A phenylalanine on a helix, with a leucine and an isoleucine nearby, marks the site considered here on an XRE family transcriptional regulator from Bacillales.

Target sequence: MKNYNLIRARKNKGYTQVELSNILKCNKSTISNWENGVSSPTLRMAFALSAILESDINVLFQDYKVQEFQSMNTA

Starting antibody Fv: VH: EVQLVESGGGLVQPGGSLRLSCAASGFTFSSYAMSWVRQAPGKGLEWVSVILPGGDKDYADSVKGRFTISRHNSKNTLYLQMNSLRAEDTAVYYCARLRSIGLVWGQGTTVTVSS VL: DIVMTQSPSFLSASVGDRVTITCRASQGIVPKIVAWYQQKPGKAPKLLIYAANKLQSGVPSRFSGSGSGTEFTLTISSLQPEDFATYYCQQLYSGDPWTFGQGTKLEIK

Co-folded model of the target and the binder:
Amino acid sequence: MKNYNLIRARKNKGYTQVELSNILKCNKSTISNWENGVSSPTLRMAFALSAILESDINVLFQDYKVQEFQSMNTA
Amino acid sequence: EVQLVESGGGLVQPGGSLRLSCAASGFTFSSYAMSWVRQAPGKGLEWVSVILPGGDKDYADSVKGRFTISRHNSKNTLYLQMNSLRAEDTAVYYCARLRSIGLVWGQGTTVTVSS
Amino acid sequence: DIVMTQSPSFLSASVGDRVTITCRASQGIVPKIVAWYQQKPGKAPKLLIYAANKLQSGVPSRFSGSGSGTEFTLTISSLQPEDFATYYCQQLYSGDPWTFGQGTKLEIK
């Protein structure tokens, strides 16, 4: 599942995937994989993304709760 | 208004266990990363642990393997299970709601590890 | 790991003074991940400044933040009696655990 909040935040800041990857010192494919839901960033990278993109971490990774949708009790 | 109320602190012997709780209100708890931060008497602030809404967790090296952070979203409650406690774990423990821009803090609960 | 080092560790000042507290990161960080907190004895820390230079709601305008790269500052333009407290900086970047500066205790002269 695509992380549309991450894609939108990057585009709102005017960064290409390459530019963002250079700022984070990672491969451009890593950014693409995060945006397309192929992989998730580490917690440390999630906070770096939040800071660089000026977006709240709770908004950027809101979809991290999707796997909990099926549970009546979470914790 | 965001409120975070910690409980479960107390006096415990070295090697013992305690479970801290944090009752959250005034915001959609299940949507926020949550953290524990502690402060030893007369000392500065030390990050302990964090949990994202999706369940990803991380710990300070000093507590890794001994402490477990968890959350119960339907009860609006954050937990910290502390095992194998040591004297250096003595501190006020704060629950905090985490945003990329900073922390909103509870009042703290005191843990004393002493013979 | 990023280490945040505050200076000075202790500051004595008079009401009305302009004071500056410095926080230095061990490696370069973006300004948006630096926060400043005020803590009074027996109380939880209170957020003052977020994203290096943005004032939290309800915080008096005499507080300001600035900086980039490795050096960040908190400035109080005209010290008030209620500002005597310990101040901490915090960083949230670089994939390292969150770290706080060691604190700066601000006392009345």

Every structure and effect on binding described here is computed, not measured. Numbering is sequential along each chain, and binder residues are marked VH or VL. Each round is compared with the parent sequence, the best design so far. The starting Fv has no reliably predicted position on the target.

## Round 1

What does VH P53->Y/VH D58->T do in CDR-H2?

Result: Predicted affinity decreases. An aromatic ring replaces proline and a negative charge is removed, but neither design docks convincingly, so contacts cannot explain the loss.

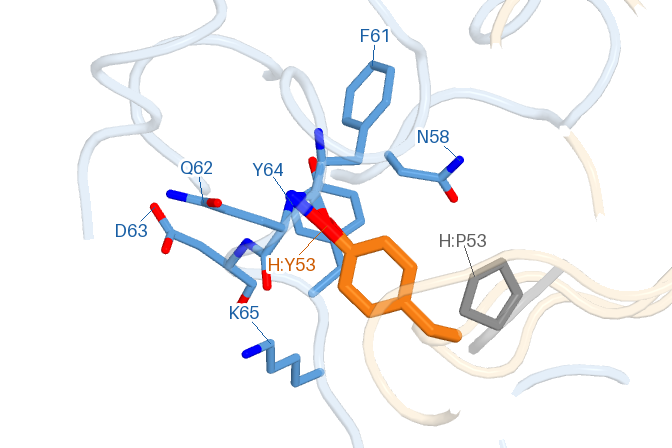
VH P53->Y near target N58, F61, Q62 and K65, with the old side chain gray, the new one orange and target residues blue. Dashes in these pictures mark polar contacts in a single prediction; the description keeps to bonds found in a majority of the models.

## Round 2

How does an aromatic side chain fare in CDR-H3, with VH R99->F?

Result: The variant is a poorer predicted binder. Trading a positive charge for a hydrophobic ring leaves the binding mode unresolved, and the parent sequence stays.

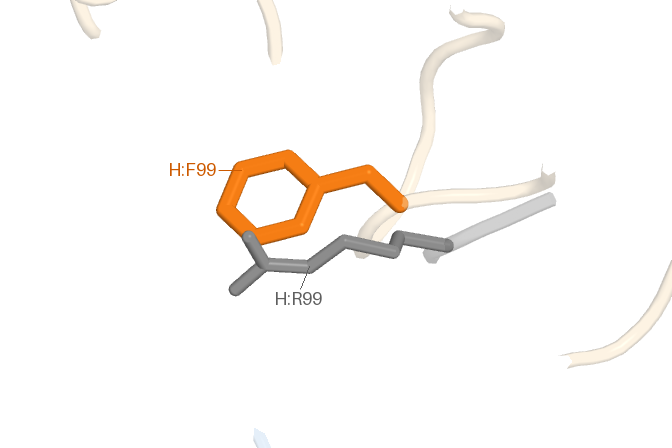
VH R99->F, with the old binder overlaid on the new pose and no target residue near enough to draw.

## Round 3

What about histidine at the same position, VH R99->H?

Result: The change is predicted to be neutral and is not kept. The smaller, more polar ring is tolerated, but there is still no dependable interface to interpret.

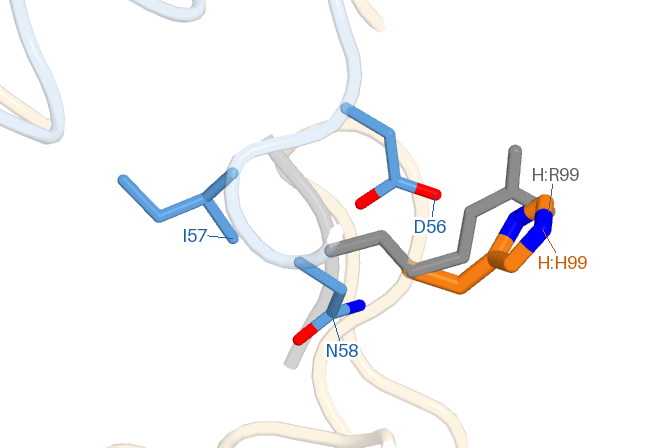
VH R99->H beside target D56, I57 and N58.

## Round 4

What follows from VH L52->R/VL W98->Y, in CDR-H2 and CDR-L3?

Result: The pair is predicted to be deleterious. Both positions become more polar, but with the Fv's placement uncertain before and after, the cause is unclear.

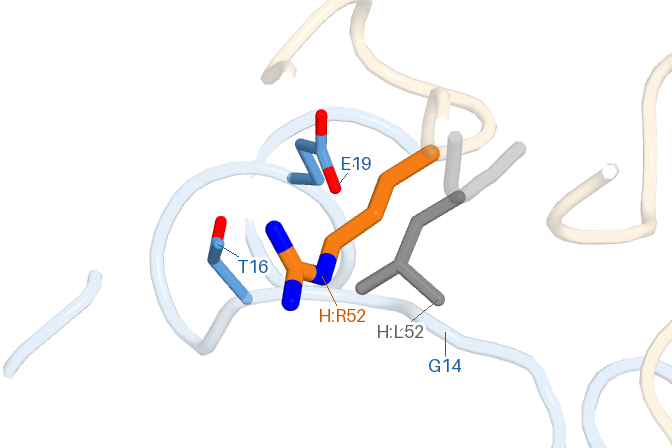
VH L52->R near target G14, T16 and E19, with the old binder overlaid on the new pose.

## Round 5

Does exchanging an acid for an amide in CDR-H2, VH D56->Q, matter?

Result: Predicted affinity is essentially unchanged. Removing the charge does not settle the Fv on the target, and the starting design remains the parent sequence.

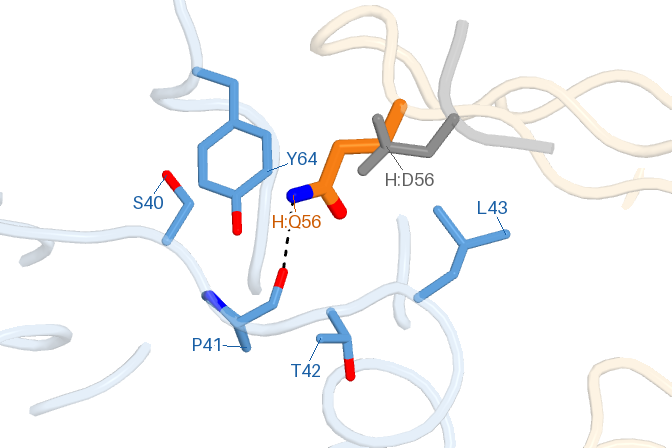
VH D56->Q near target S40, P41, T42 and L43.

## Round 6

How does VH P53->L/VL W98->F, in CDR-H2 and CDR-L3, fare?

Result: Predicted affinity increases, and both changes are kept. A credible binding mode emerges, with VH L53 against target N58, Q62 and K65, and VL F98 against target F47. Leucine may free the loop and extend its reach, while the smaller ring may fit target F47 better. Neither change can be credited alone.

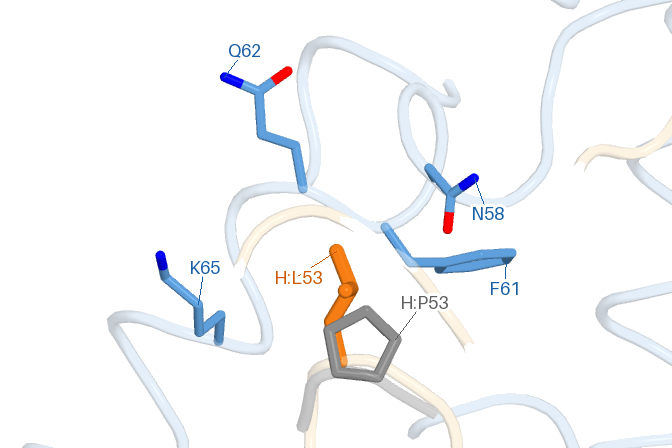
VH P53->L among target N58, F61, Q62 and K65.

## Round 7

What does VH D56->S/VH R99->F do in CDR-H2 and CDR-H3?

Result: The pair is predicted to destabilize the complex. In the parent sequence, VH D56 rests on target L43 and VH R99 forms a salt bridge with target D56. The variant cannot be placed reliably. Losing the bridge may be costly in this background, though that change is not isolated.

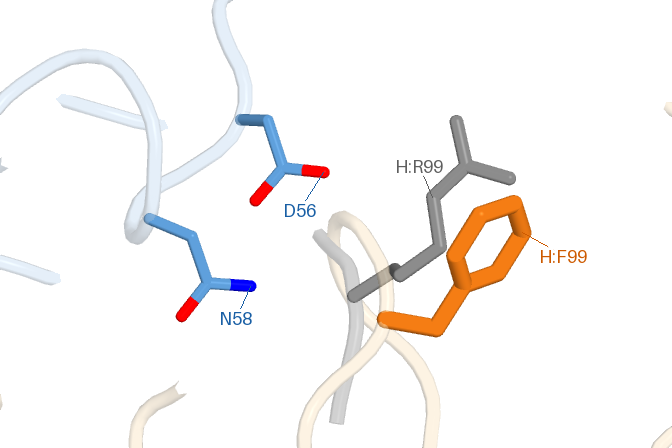
VH R99->F beside target D56 and N58.

## Round 8

What comes of shortening two CDR-H2 neighbours, VH D56->S/VH K57->T?

Result: Predicted affinity decreases. Before and after, VH position 56 lies against target L43 and VH position 57 only grazes it, so these contacts do not account for the decline.

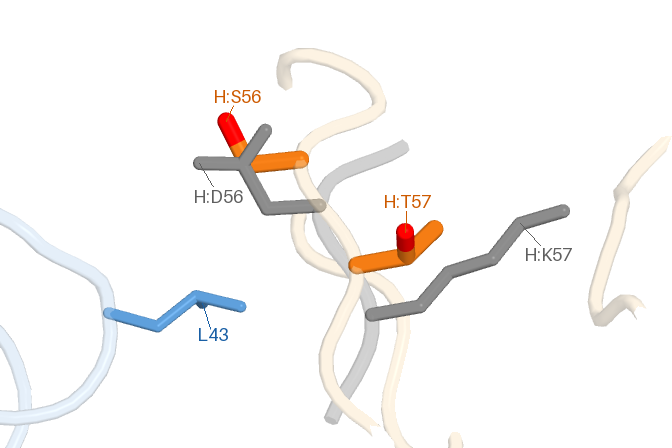
VH D56->S/VH K57->T next to target L43.

## Round 9

How does the complex respond to VH L52->V/VL G95->E, in CDR-H2 and CDR-L3?

Result: The modelled interface deteriorates sharply, leaving no trustworthy pose. In the parent sequence, VH L52 contacts target L43 and I57, and the VL G95 backbone hydrogen-bonds to target R44. Valine may be too short for that hydrophobic patch, or glutamate may disturb a loop shape that glycine permits.

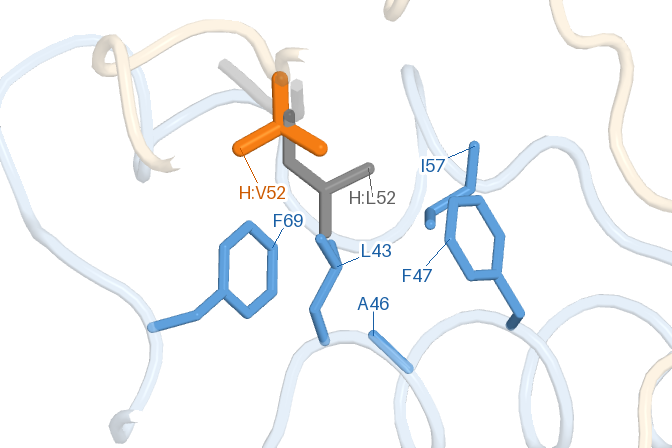
VH L52->V near target L43, A46, F47 and I57.

## Round 10

What is the effect of VH K57->S/VL K32->V/VL S94->D, across CDR-H2, CDR-L1 and CDR-L3?

Result: The variant is a poorer predicted binder, and its placement becomes uncertain. In the parent sequence, VL K32 lies against target E54, while VH K57 and VL S94 brush target L43 and R44, respectively. Removing a positive charge beside the glutamate is one possible cost.

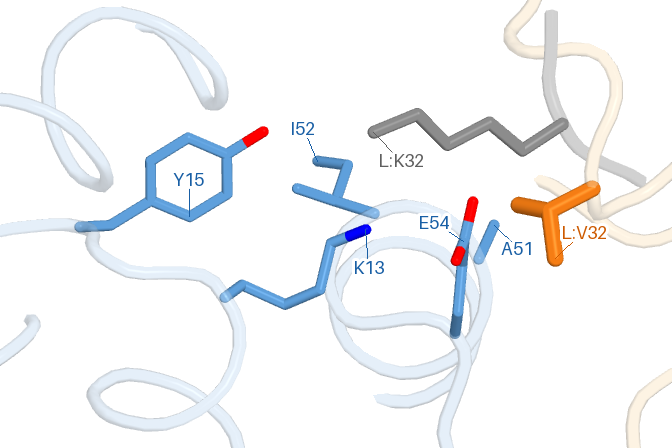
VL K32->V near target A51, I52 and E54, with the variant overlaid on the earlier pose.

## Round 11

What happens with isoleucines in CDR-H2 and CDR-L3, VH D58->I/VL L92->I?

Result: Predicted affinity decreases steeply. In the parent sequence, VH D58 sits against target L43 and VL L92 lightly touches target F47, whereas the variant finds no convincing position. A hydrophobic neighbour does not guarantee that isoleucine fits, perhaps because it branches so near the backbone.

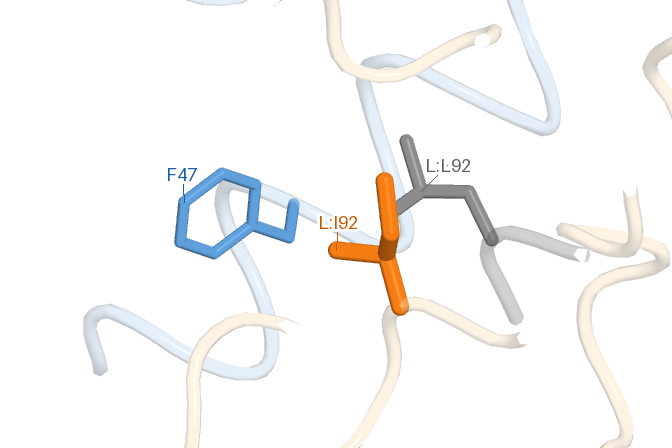
VL L92->I beside target F47.

## Round 12

What happens with alanines in CDR-H2 and CDR-L1, VH V50->A/VL I33->A?

Result: The modelled interface improves, giving a new parent sequence. VH position 50 still skims target L43, and VL position 33 eases away from target A51. New packing appears elsewhere: VH L98 on target I57, VL Y93 on target A51 and VL P97 on target L43. One or both smaller side chains may let the surrounding loops settle closer.

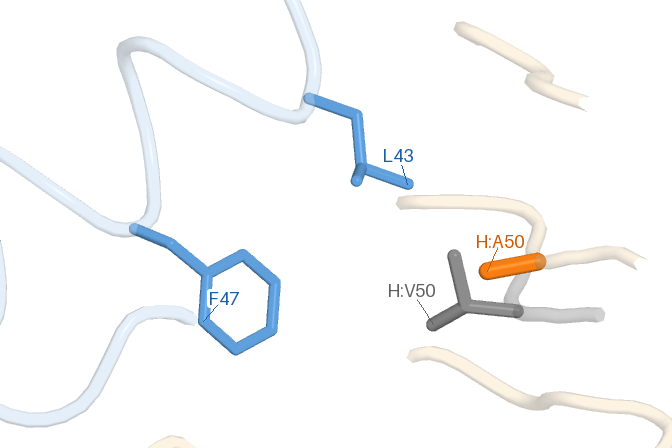
VH V50->A near target L43 and F47.

## Round 13

How does VH D56->S behave on its own in CDR-H2?

Result: It is predicted to stabilize the complex and is carried forward. The aspartate's hydrogen bond to the target L43 backbone gives way to one from serine to the target P41 backbone. Proline's backbone offers only an acceptor, which plausibly suits a hydroxyl donor. VH W47 also meets target L43 and VH L53 reaches target F61, while VL P97 leaves target L43. The losses in rounds 7 and 8 may therefore reflect the accompanying changes or the earlier background.

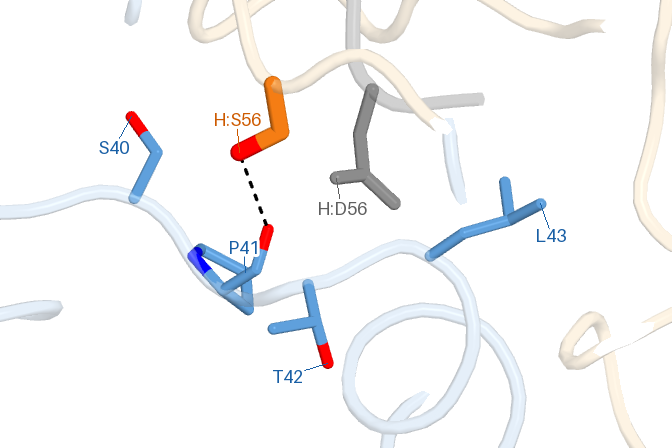
VH D56->S beside target S40, P41, T42 and L43.

## Round 14

What does VH K57->T/VH R99->F/VL Y93->F do across CDR-H2, CDR-H3 and CDR-L3?

Result: The set is predicted to be strongly deleterious. VL Y93 only grazes target F47, whereas VL F93 presses on target A48 and I52. VH T57 gains a faint contact with target L43, and VH F99 loses the arginine's light contacts with target F47, D56 and N58.

The Fv shifts, gaining a salt bridge from VH D58 to target R44 but losing the contacts acquired in round 13. The new contacts apparently fail to compensate, and no single change can be blamed.

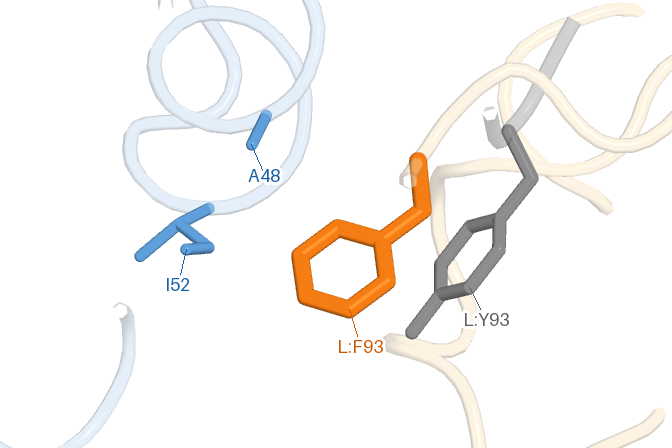
VL Y93->F next to target A48 and I52.

## Round 15

What does VH R99->F/VH I101->T/VL D96->G do in CDR-H3 and CDR-L3?

Result: The variant is a better predicted binder and becomes the parent sequence. VH F99 lies against target D56, which the arginine by now only brushes. VH position 101 stays in marginal contact with that aspartate, and VL position 96 gives up its contact with target R44.

Hydrogen bonds appear from VH S56 to target S40 and from framework VH N73 to target E68, while some packing on target L43 and F47 is lost. VH F99 also features in the losses of rounds 2, 7 and 14, so its value seems to depend on context.

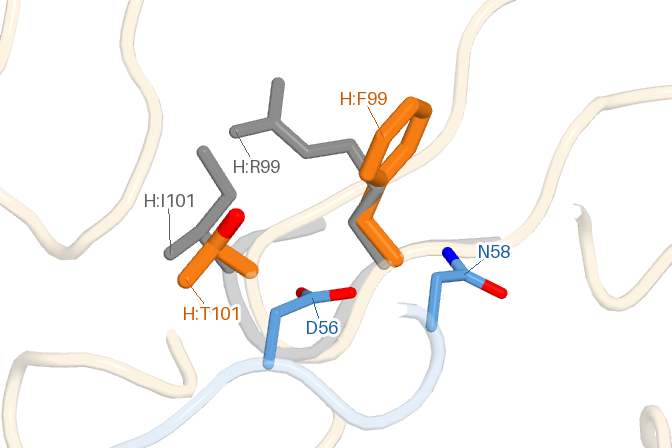
VH R99->F/VH I101->T near target D56 and N58.

## Round 16

How does VH Y32->W/VH L52->N/VL L92->I fare, across CDR-H1, CDR-H2 and CDR-L3?

Result: Predicted affinity decreases greatly. VH positions 32 and 52 still contact target N58 and L43, respectively, and VL I92 sits more firmly on target F47 than leucine does. Yet the Fv moves, losing packing on target F61 and hydrogen bonds to target S40 and E68. A polar amide against target L43 is a plausible cost, although VL I92 also appears in the loss of round 11.

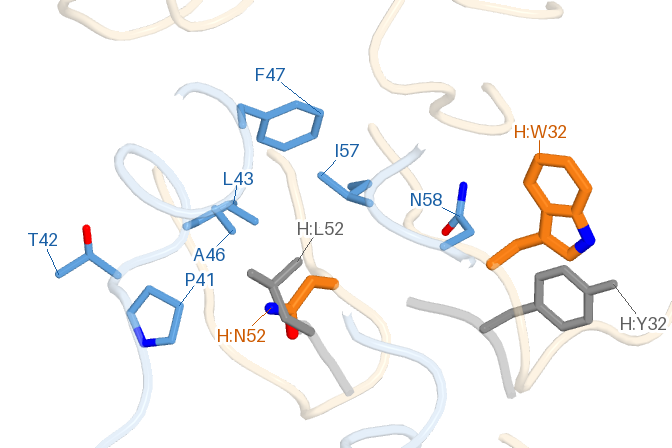
VH L52->N/VH Y32->W near target L43, F47, I57 and N58.

## Round 17

What follows from exchanging one polar side chain for another in CDR-H3, VH S100->N?

Result: This single change is predicted to destabilize the complex severely. VH S100 nestles against target D56, hydrogen-bonding to it through both side chain and backbone, and also bonds to target S50 and the target I57 backbone. Asparagine keeps only glancing contact with target S50 and D56, and the Fv shifts, losing contacts with target S40, F61 and E68. The amide is probably too large for a niche that fits a hydroxyl.

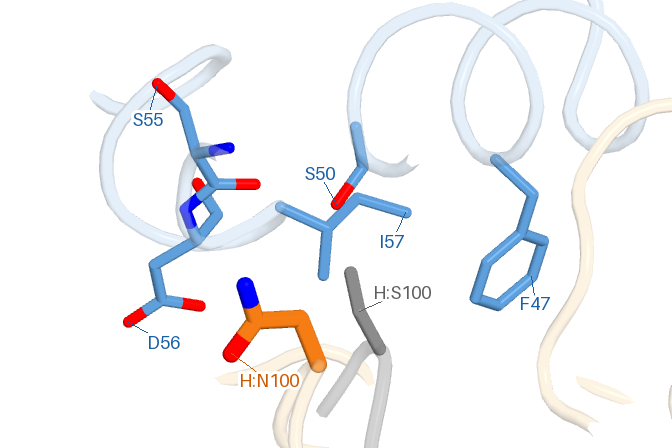
VH S100->N among target F47, S50, D56 and I57.

## Round 18

What is the effect of VH D58->V/VL G95->L, in CDR-H2 and CDR-L3?

Result: The variant is a far poorer predicted binder, with no dependable pose. In the parent sequence, VH D58 rests on target L43 and VL G95 skirts target L43, R44 and F47. There may be little room for a side chain at the glycine, as in round 9, but the aspartate is also replaced, as in round 11.

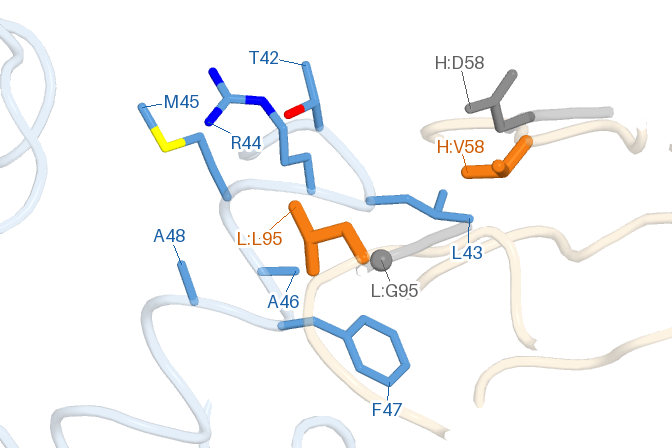
VL G95->L/VH D58->V near target L43, R44 and F47, with the variant overlaid on the earlier pose.

## What the target wants

The best design comes from round 15 and carries VH V50->A/VH P53->L/VH D56->S/VH R99->F/VH I101->T/VL I33->A/VL D96->G/VL W98->F. It is a far better predicted binder than the starting Fv, with a confidently modelled interface.

Final sequence: VH: EVQLVESGGGLVQPGGSLRLSCAASGFTFSSYAMSWVRQAPGKGLEWVSAILLGGSKDYADSVKGRFTISRHNSKNTLYLQMNSLRAEDTAVYYCARLFSTGLVWGQGTTVTVSS VL: DIVMTQSPSFLSASVGDRVTITCRASQGIVPKAVAWYQQKPGKAPKLLIYAANKLQSGVPSRFSGSGSGTEFTLTISSLQPEDFATYYCQQLYSGGPFTFGQGTKLEIK

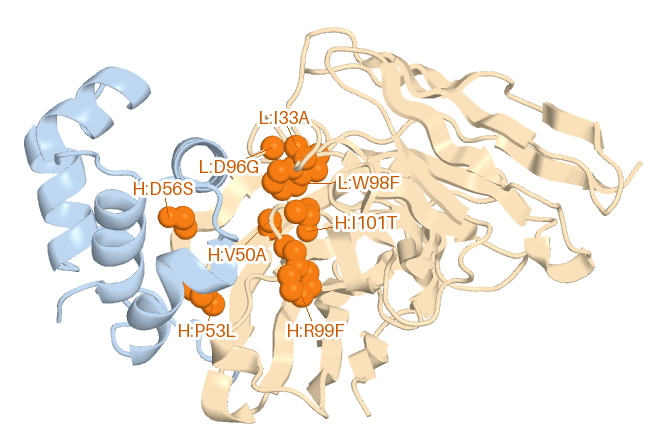
The final complex, with the target pale blue, the binder pale orange and side chains that differ from the start as orange spheres.

The predictions favor hydrophobic cover for target L43, F47, I57 and F61, supplied by VH L52, VH L53, VH L98 and VL F98. Nearby, they favor alanine at VH 50 and VL 33, tested only as a pair.

Around that patch, they favor small hydroxyl side chains: VH S100 for target S50, D56 and the I57 backbone, and VH S56 for target S40 and the P41 backbone. Single changes support both serines. VH Y32 and the backbones of VH A33 and VH L98 hold target N58, while VH S31 and VH N73 hydrogen-bond to target K65 and E68, respectively.

The predictions most clearly disfavor enlarging VH S100 to asparagine. On the weaker evidence of combined changes, they also favor keeping leucine at VH 52 and VL 92, keeping glycine at VL 95, and avoiding beta-branched replacements for VH D58.